The target was a DUF3368 domain-containing protein from Cytophagales.

Target sequence: MPELIICDTSCLILYDKINQLDLLRLCYSSIYVTPEVASEYGKQLPDWILIRKVANQSYQTILEQILGVGESSAIALGLEVPESVVVIDDLKARKVAKSLNLQTTGSLGILVKAKHKGHVDRLTPLLEQLQQTDFRISEKILAKILSLVGE

Starting binder sequence: DDPDPMERIIKFFARYLKEFRERAADIQNEEERREFYAEFLNDDPAFLSLEDFPEYVRKWLDRIAKALKELAKKSGHEGDYREILRAFARA

This is the structural model for those sequences.
């Protein structure tokens, strides 16, 4: 079964900050972003992250009335791509995606997957590296991630 | 287990707007109403003027109604969508 994700901007920023964008292609066979997410990210993407435009823009337009542009485009693409997983960190956007029967995960959930698949030996050093950037992880979330992977 | 994406969107927005109306009906305080609408409108409450607020909500509802009409037209669901529009108009 293909493992296909549609990334939002926060996912790209997180993995760029820890120099671990390659974990995305180690964990998933196909990695997409929308043009809107690519524009928000603003940096050159590796060639294995594919930019895919929403074919039915009406899905995106109506979602933009209740969500941000990047999130709306990612969810709209998820509606068009069967069996995809949409990466969403914002709570409201995640609730909307789940109400639309989309599969979702958070950006930090990919680290858990990478550890379980054997692509990362320990998450603790990566989480410490991330904490030394301007990215903030609550102590509750950090403890939960480490508990899920037995660290 | 994937119904037509158009049907999923229409049903979601019908529920979202029903929740909006039900929760809005009990809010009498202007600041609480502004914060509530900003949450549902995906807007920053700090930028919503109380004087502009009724126009903001009207424009938001108009944009949703227009988008729903376009979705229903493209999918051949115009009949299903009319009931949602009538619920909008009664607000």
């Amino acid at each position: 079964m293909p493992e296909l994700i549609i990334c939002d901007t926060s996912c790209l920023i997180l993995y760029d900050k820890i120099n671990q964008l390659d974990l995305l292609r180690l964990c998933y066979s196909s990695i997409y972003v929308t043009p809107e997410v690519a524009s928000e990210y603003g940096k050159q993407l590796p060639d294995w992250i594919l930019i895919r435009k929403v074919a039915n823009q009406s899905y995106q337009t109506i979602l933009e009335q209740i969500l941000g542009v990047g999130e709306s485009s990612a969810i709209a693409l998820g509606l068009e791509v069967p069996e995809s997983v949409v990466v969403i960190d914002d709570l409201k956007a995640r609730k909307v995606a789940k109400s639309l029967n989309l599969q979702t995960t958070g950006s930090l959930g990919i680290l858990v997957k990478a550890k379980h698949k054997g692509h990362v030996d320990r998450l603790t050093p990566l989480l410490e590296q991330l904490q030394q950037t301007d990215f903030r992880i609550s102590e509750k979330i950090l403890a939960k991630i480490l508990s899920l992977v037995g660290e | 287990d994937d119904p037509d994406p158009m049907e999923r969107i229409i049903k979601f927005f019908a529920r979202y707007l029903k929740e909006f109306r039900e929760r809005a009906a009990d809010i009498q305080n202007e600041e609480e109403r502004r914060e509530f609408y900003a949450e549902f409108l995906n807007d920053d409450p700090a930028f919503l003027s109380l004087e502009d607020f009724p126009e903001y909500v009207r424009k938001w509802l108009d944009r949703i109604a227009k988008a729903l009409k376009e979705l229903a037209k493209k999918s051949g669901h115009e009949g299903d969508y009319r009931e949602i529009l009538r619920a909008f108009a009664r607000a």

All structures, and the effect of every edit on binding, were computed rather than measured.

The first step changed Met6 to Leu and Tyr16 to Glu in the binder's first helix. Met6 had grazed target Tyr59, and Tyr16 had rested against target Ile66. The result was expected to be a far weaker binder than the starting design. It could not be placed on the target with confidence. Replacing an aromatic ring with a charge beside nonpolar Ile66 was a plausible cause, although the two edits were not separated.

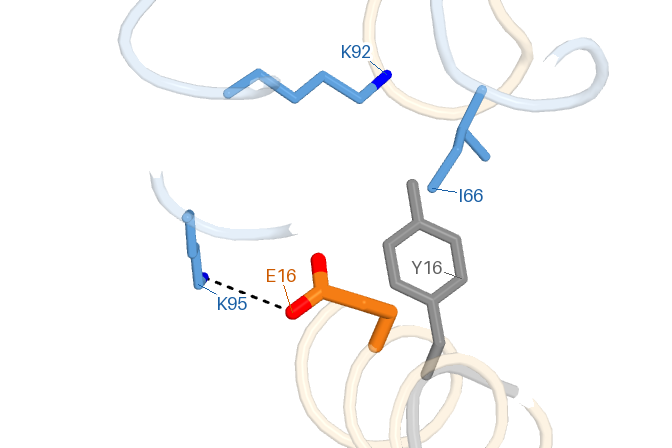
Tyr16 to Glu with target Ile66, Lys92 and Lys95, showing the old side chain in gray, the new one in orange and target residues in blue. These views use one predicted model apiece and draw its polar contacts as dashes; some don't hold up in repeat predictions, and the text doesn't count them.

The next step changed Gly79 to Glu in the binder's fifth helix, where the glycine had made no lasting contact with the target. Predicted binding was about the same, and the starting design was kept. Glu79 also stayed clear of the target, which probably explained the tolerance. Contacts that appeared elsewhere, including a hydrogen bond from binder Tyr16 to target Lys92, brought no evident benefit.

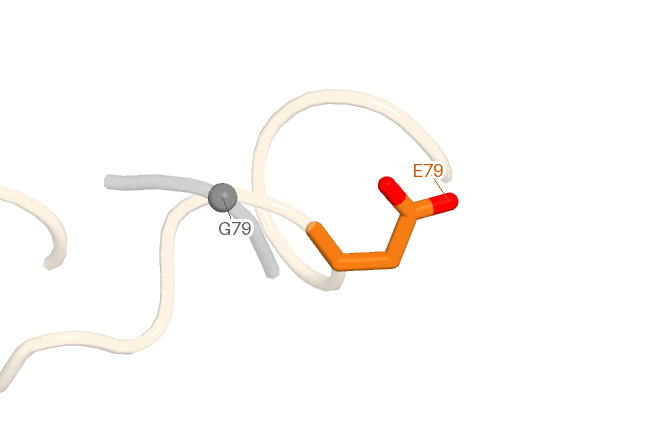
Gly79 to Glu, with no target residue near enough to be drawn.

Binder Asn42 was then changed to Phe. This loop residue had lain against target Ile66 and Leu67 and hydrogen-bonded to the Leu67 backbone. The variant was neither a better nor a poorer predicted binder and was not kept. Phe42 only brushed target Lys92, and the backbone of binder Glu39 lost its hydrogen bond to that lysine. The contacts did not explain why these losses cost nothing.

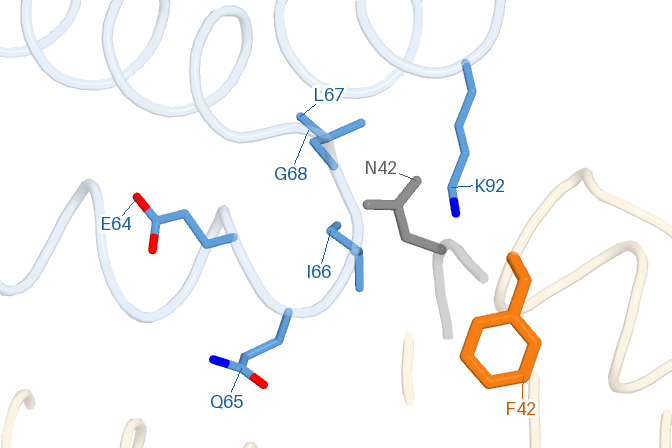
Asn42 to Phe, with target residues including Ile66, Leu67 and Lys92.

Two edits in the binder's first helix followed, Arg8 to Lys and Phe12 to Tyr. Arg8 had hydrogen-bonded to the backbone of target Leu100, while Phe12 had nestled among target Ile66, Val96, Ser99 and Leu100. Together they gave a poorer predicted binder than the starting design. No reliable bound arrangement emerged. Lysine's shorter reach or a hydroxyl in a largely nonpolar patch could have been responsible.

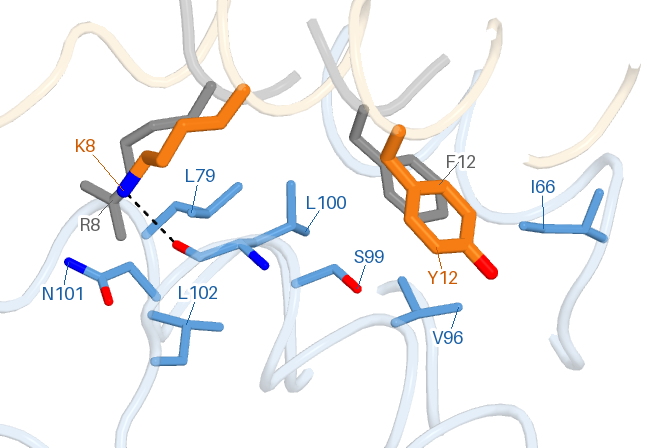
Arg8 to Lys and Phe12 to Tyr, with target residues including Ile66, Val96, Ser99 and Leu100.

In the binder's fourth helix, Leu68, which had touched target Ile62, was changed to Phe. This design was expected to be a weaker binder. Phe68 still met Ile62, and binder Arg8 gained contact with target Leu100, but binder Arg63 no longer lay against target Gln65. The bulkier ring may have shifted how the helix sat on the target.

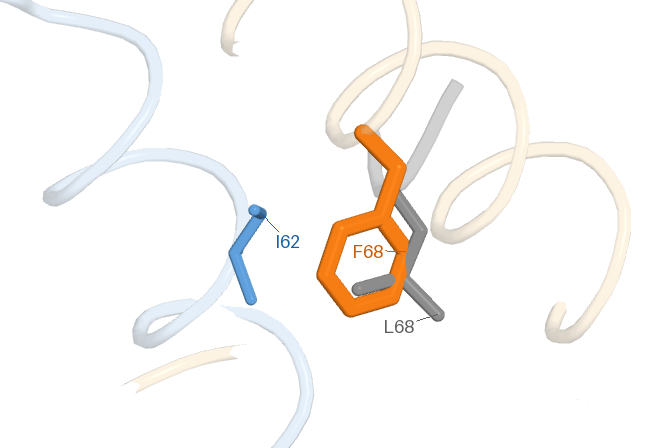
Leu68 to Phe, beside target Ile62.

The following step changed Leu41 to Gln and Asn42 to Ile in the binder loop. Leu41 had only skimmed target Gln65, whereas Asn42 had engaged target Ile66 and Leu67. A poorer predicted binder resulted, so the starting design stayed. Gln41 leaned on target Lys92 and the backbone of binder Phe40 bonded to it, but Ile42 held no steady contact and binder Arg63 lost its packing against target Gln65. The loop may have seated less well, through either edit or both.

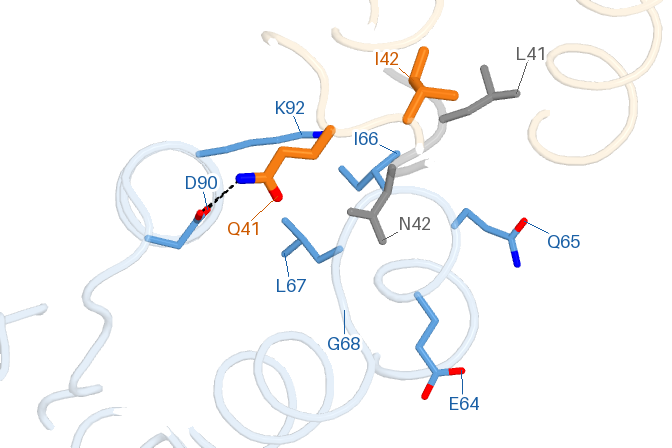
Leu41 to Gln and Asn42 to Ile, with target residues including Gln65, Ile66, Leu67 and Lys92.

Next, Ile9 was changed to Met and Phe12 to Ser in the binder's first helix. Ile9 had contacted target Tyr59, Ile62 and Leu79, and Phe12 had covered the patch around target Val96 and Leu100. The variant was expected to be a much weaker binder. Its position on the target was uncertain. Small, polar serine probably left that patch uncovered, and flexible methionine may have added to the cost.

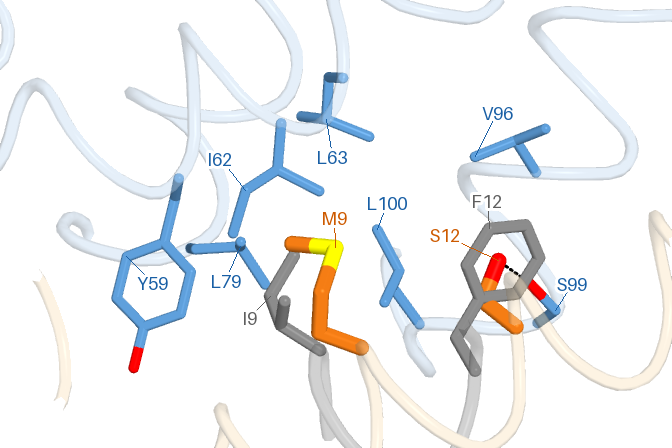
Ile9 to Met and Phe12 to Ser, with target residues including Tyr59, Ile62, Leu79, Val96 and Leu100.

Phe40, in the binder's second helix, was changed to Tyr. It had made only glancing contact with target Gln65, Ile66 and Lys92. This edit produced a better predicted binder, which became the best design so far. The backbone of Tyr40 hydrogen-bonded to target Lys92, and binder Met6 settled against target Tyr59. Because the new bond did not use the hydroxyl, the benefit was probably indirect, perhaps from a small repositioning of the backbone.

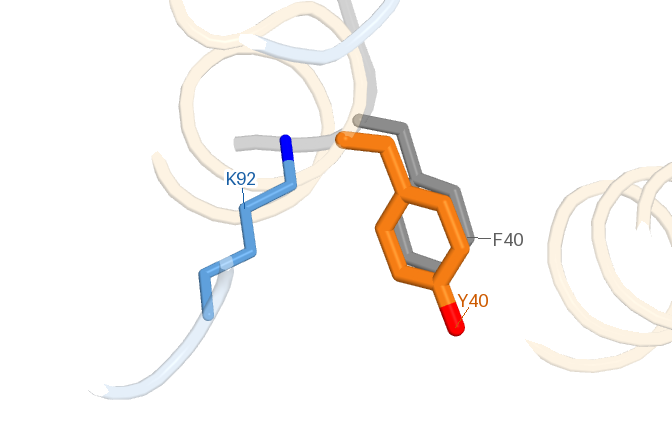
Phe40 to Tyr, beside target Lys92.

On that background, binder Asp2 was changed to Leu and Asn42 to Ala. Asp2, in the loop at the start of the chain, had no stable target contact, and Asn42 had lain against target Ile66 and Leu67. The new design was expected to be a stronger binder, and both edits were carried forward.

Leu2 reached target Asn101. Ala42 fitted against target Gln65, Ile66 and Leu67 and formed a backbone-to-backbone hydrogen bond with Gln65, while the backbone of binder Leu41 bonded to target Lys92. A small side chain may have let the loop draw closer, although neither edit could be credited alone.

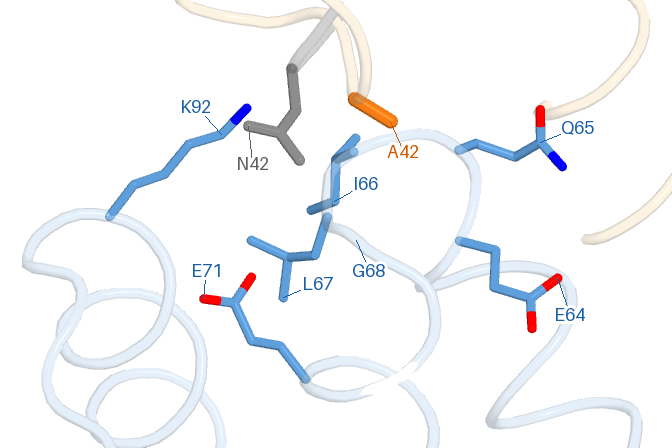
Asn42 to Ala, with target residues including Gln65, Ile66, Leu67 and Lys92.

Another step changed Arg8 to Asn and Phe13 to Tyr in the binder's first helix. Arg8 had bonded to the backbone of target Leu100, and Phe13 had sat against target Ile62, Leu63 and Ile66. Compared with the best design so far, this was a far poorer predicted binder.

Asn8 hardly reached target Leu100 and Asn101. Tyr13 hydrogen-bonded to the Ile62 backbone but left Leu63. Binder Leu2 lost its contact, and binder Tyr40 and Ala42 lost their backbone bonds. The new hydrogen bond apparently could not make up for a generally looser fit.

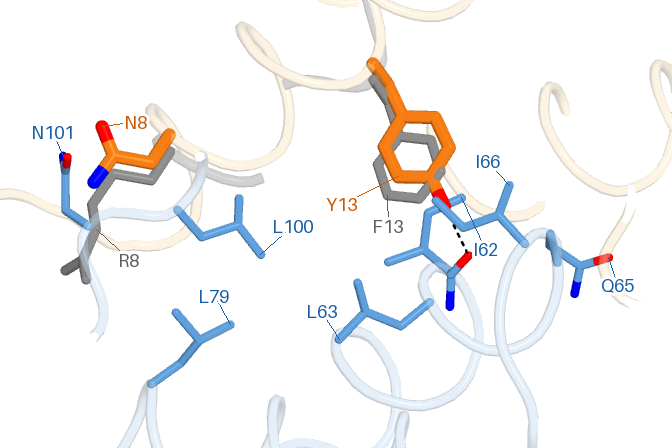
Arg8 to Asn and Phe13 to Tyr, with target residues including Ile62, Leu63, Ile66 and Leu100.

Binder Phe12, which had contacted target Ile66, Val96, Ser99 and Leu100, was then changed to Tyr on its own. The design was expected to be a much weaker binder. Tyr12 kept Val96, Ser99 and Leu100 but lost Ile66, and binder Ala42 lost its backbone bond to target Gln65 and its contact with Ile66 and Leu67. One added hydroxyl was enough, which suggested that this site needed a fully nonpolar ring and also helped position the loop.

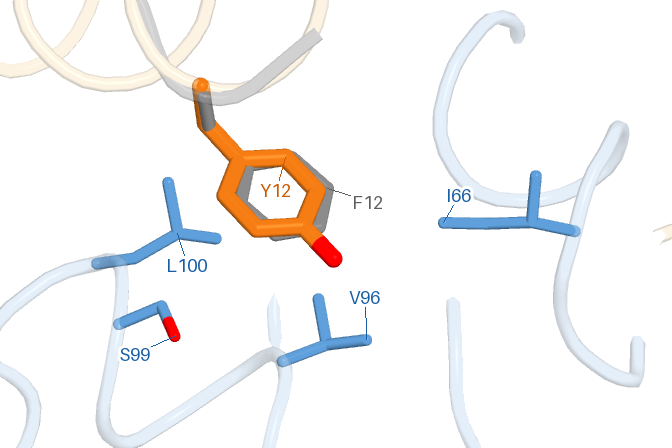
Phe12 to Tyr, with target Ile66, Val96, Ser99 and Leu100.

Binder Leu68, still resting on target Ile62, was changed to Val. The outcome was a poorer predicted binder. Val68 retained the Ile62 contact, but binder Arg63 stopped packing against target Gln65, as it had with Phe68. Since both a smaller and a larger nonpolar residue did this, leucine's particular size and shape seemed to suit the site.

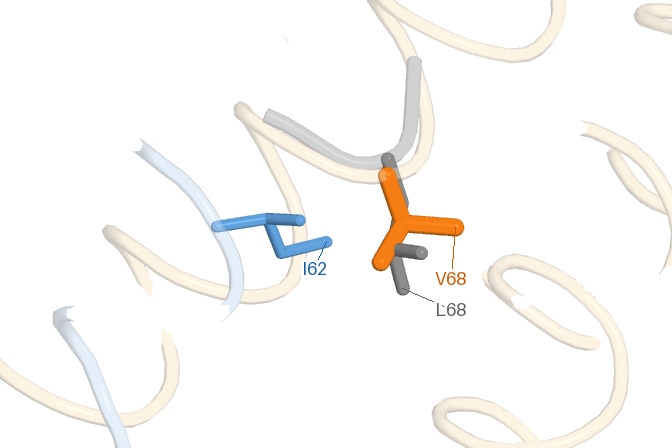
Leu68 to Val, beside target Ile62.

The next edit was Leu41 to Glu in the binder loop, where the leucine's backbone had hydrogen-bonded to target Lys92. A far weaker binder was expected from this change. Glu41 lay against Lys92 without a detected salt bridge, and the backbone bonds of binder residues 39, 41 and 42 were lost, along with the contact between Ala42 and target Ile66. Leucine may have held the loop in a shape that mattered more than placing an opposite charge near the lysine.

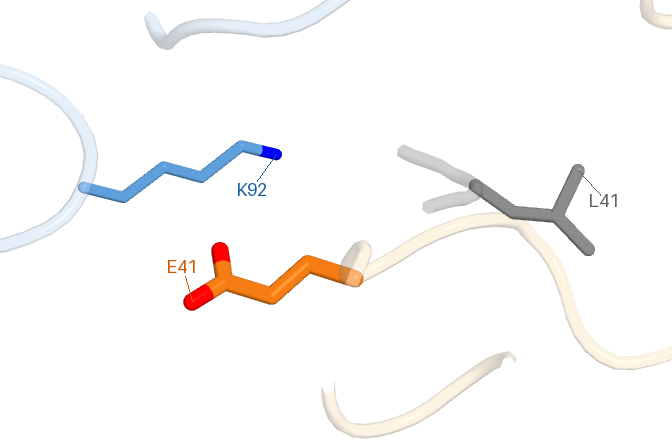
Leu41 to Glu beside target Lys92, with the earlier binder overlaid on the new pose.

Leu71, in the binder's fourth helix, had touched target Ser58, Tyr59 and Ile62 and was changed to Gln. This made a poorer predicted binder. Gln71 hydrogen-bonded to Ser58 and kept Ile62 but lost Tyr59. Binder Met6 gained contact with Ile62, while binder Ala67 lost it, and binder Ala42 and Arg63 each gave up an interaction with target Gln65. A polar amide was probably a poor exchange for leucine on this mostly hydrophobic surface.

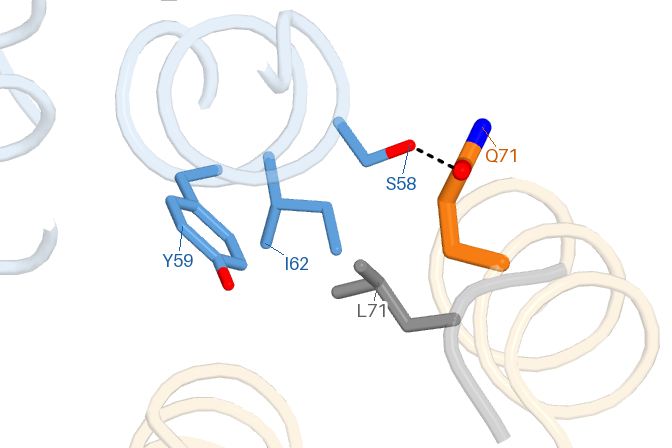
Leu71 to Gln, with target Ser58, Tyr59 and Ile62.

Binder Ala42 was changed to Phe. The alanine had bonded through its backbone to target Gln65 and sat against Gln65, Ile66 and Leu67. The variant was expected to be a weaker binder than the best design so far. Phe42 made no lasting target contact, probably because the ring did not fit where alanine had. Phenylalanine had been neutral as a replacement for asparagine, perhaps because that earlier loop had less to lose.

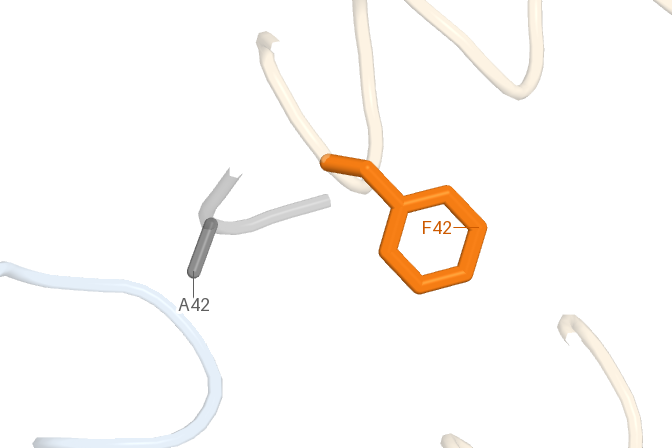
Ala42 to Phe, with the earlier binder overlaid on the new pose and no target residue near enough to be drawn.

In the binder's second helix, Glu30 was changed to Arg and Ala38 to Lys. Neither original residue had been in steady contact with the target. The pair yielded a better predicted binder, and both edits were kept. The new side chains also stayed off the target, so contacts did not explain the gain. The added positive charge might have altered long-range electrostatics or the helix's own stability.

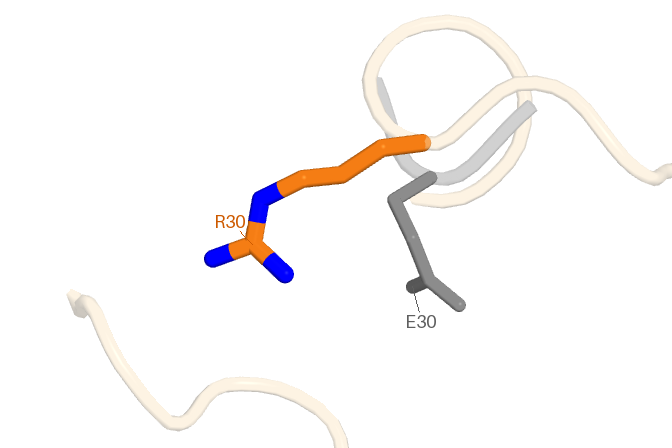
Glu30 to Arg, with no target residue near enough to be drawn.

A further step changed Trp60 to Asn and Leu68 to Tyr in the binder's fourth helix. Trp60 had lain against target Gln65 and hydrogen-bonded to its backbone, and Leu68 had touched target Ile62. The result was expected to be a far weaker binder. Asn60 lost hold of the target, although Tyr68 still met Ile62. Binder Ile64 and Ala67 lost their contacts, and binder Ala42 its backbone bond. Removing the large indole and adding bulk at position 68 could each have unseated the helix.

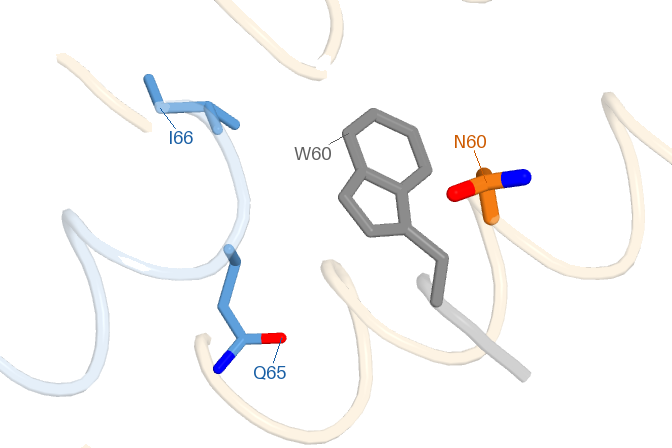
Trp60 to Asn, with target Gln65 and Ile66.

Binder Leu41 was then changed to Gly and Arg63 to Leu. The backbone of Leu41 had bonded to target Lys92, and Arg63, in the fourth helix, had both pressed against and hydrogen-bonded to target Gln65. This was a much poorer predicted binder. Gly41 merely brushed target Ile66 and Lys92, Leu63 had no steady contact, and binder Ala42 lost its hold on target Gln65, Ile66 and Leu67. Glycine may have loosened the loop, and leucine's side chain could not replace arginine's hydrogen bond, but their shares were unresolved.

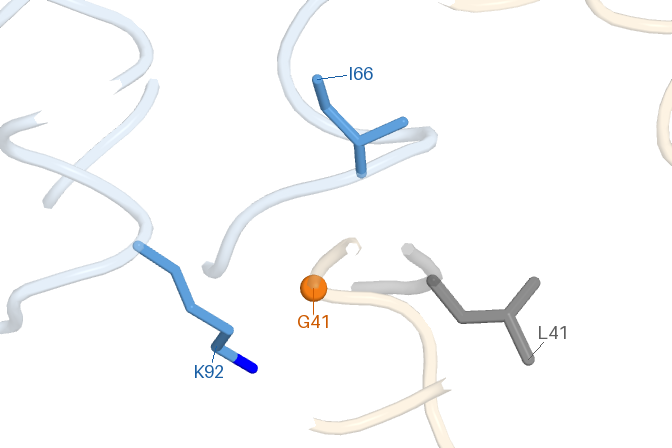
Leu41 to Gly with target Ile66 and Lys92, the earlier binder overlaid on the new pose.

The best design overall carried Asp2 to Leu, Glu30 to Arg, Ala38 to Lys, Phe40 to Tyr and Asn42 to Ala. It was expected to be a far stronger binder than the starting design, and its interface was modelled with confidence.

Final binder sequence: DLPDPMERIIKFFARYLKEFRERAADIQNREERREFYKEYLADDPAFLSLEDFPEYVRKWLDRIAKALKELAKKSGHEGDYREILRAFARA

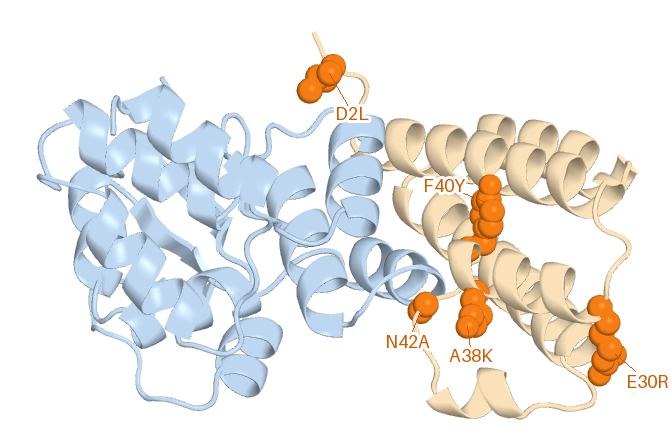
The whole final complex, with the target in pale blue, the binder in pale orange and the side chains that differ from the start as orange spheres.

The predictions favored nonpolar coverage of target Tyr59, Ile62, Leu63, Ile66, Leu79, Val96 and Leu100. Binder Pro5, Ile9, Phe12, Phe13 and Tyr16 supplied it from the first helix, and Ala67, Leu68 and Leu71 from the fourth. Single edits supported phenylalanine at position 12 and leucine at 68 and 71. Around this core, binder Arg8 bonded to the backbone of target Leu100, Trp60 and Arg63 to target Gln65, and Lys74 to target Ser58, though none of these was tested alone.

The predictions also favored Tyr40, Leu41 and a small Ala42 in the binder, with the backbone of residues 39 to 41 bonded to target Lys92 and that of residue 42 to target Gln65. Binder Leu2 and the added positive charge at positions 30 and 38 helped only as parts of paired edits, so far as was tested. The changes to avoid were polar groups in the hydrophobic core, even when they gained a hydrogen bond, resizing of Leu68, glutamate at position 41 and a bulky ring in place of Ala42.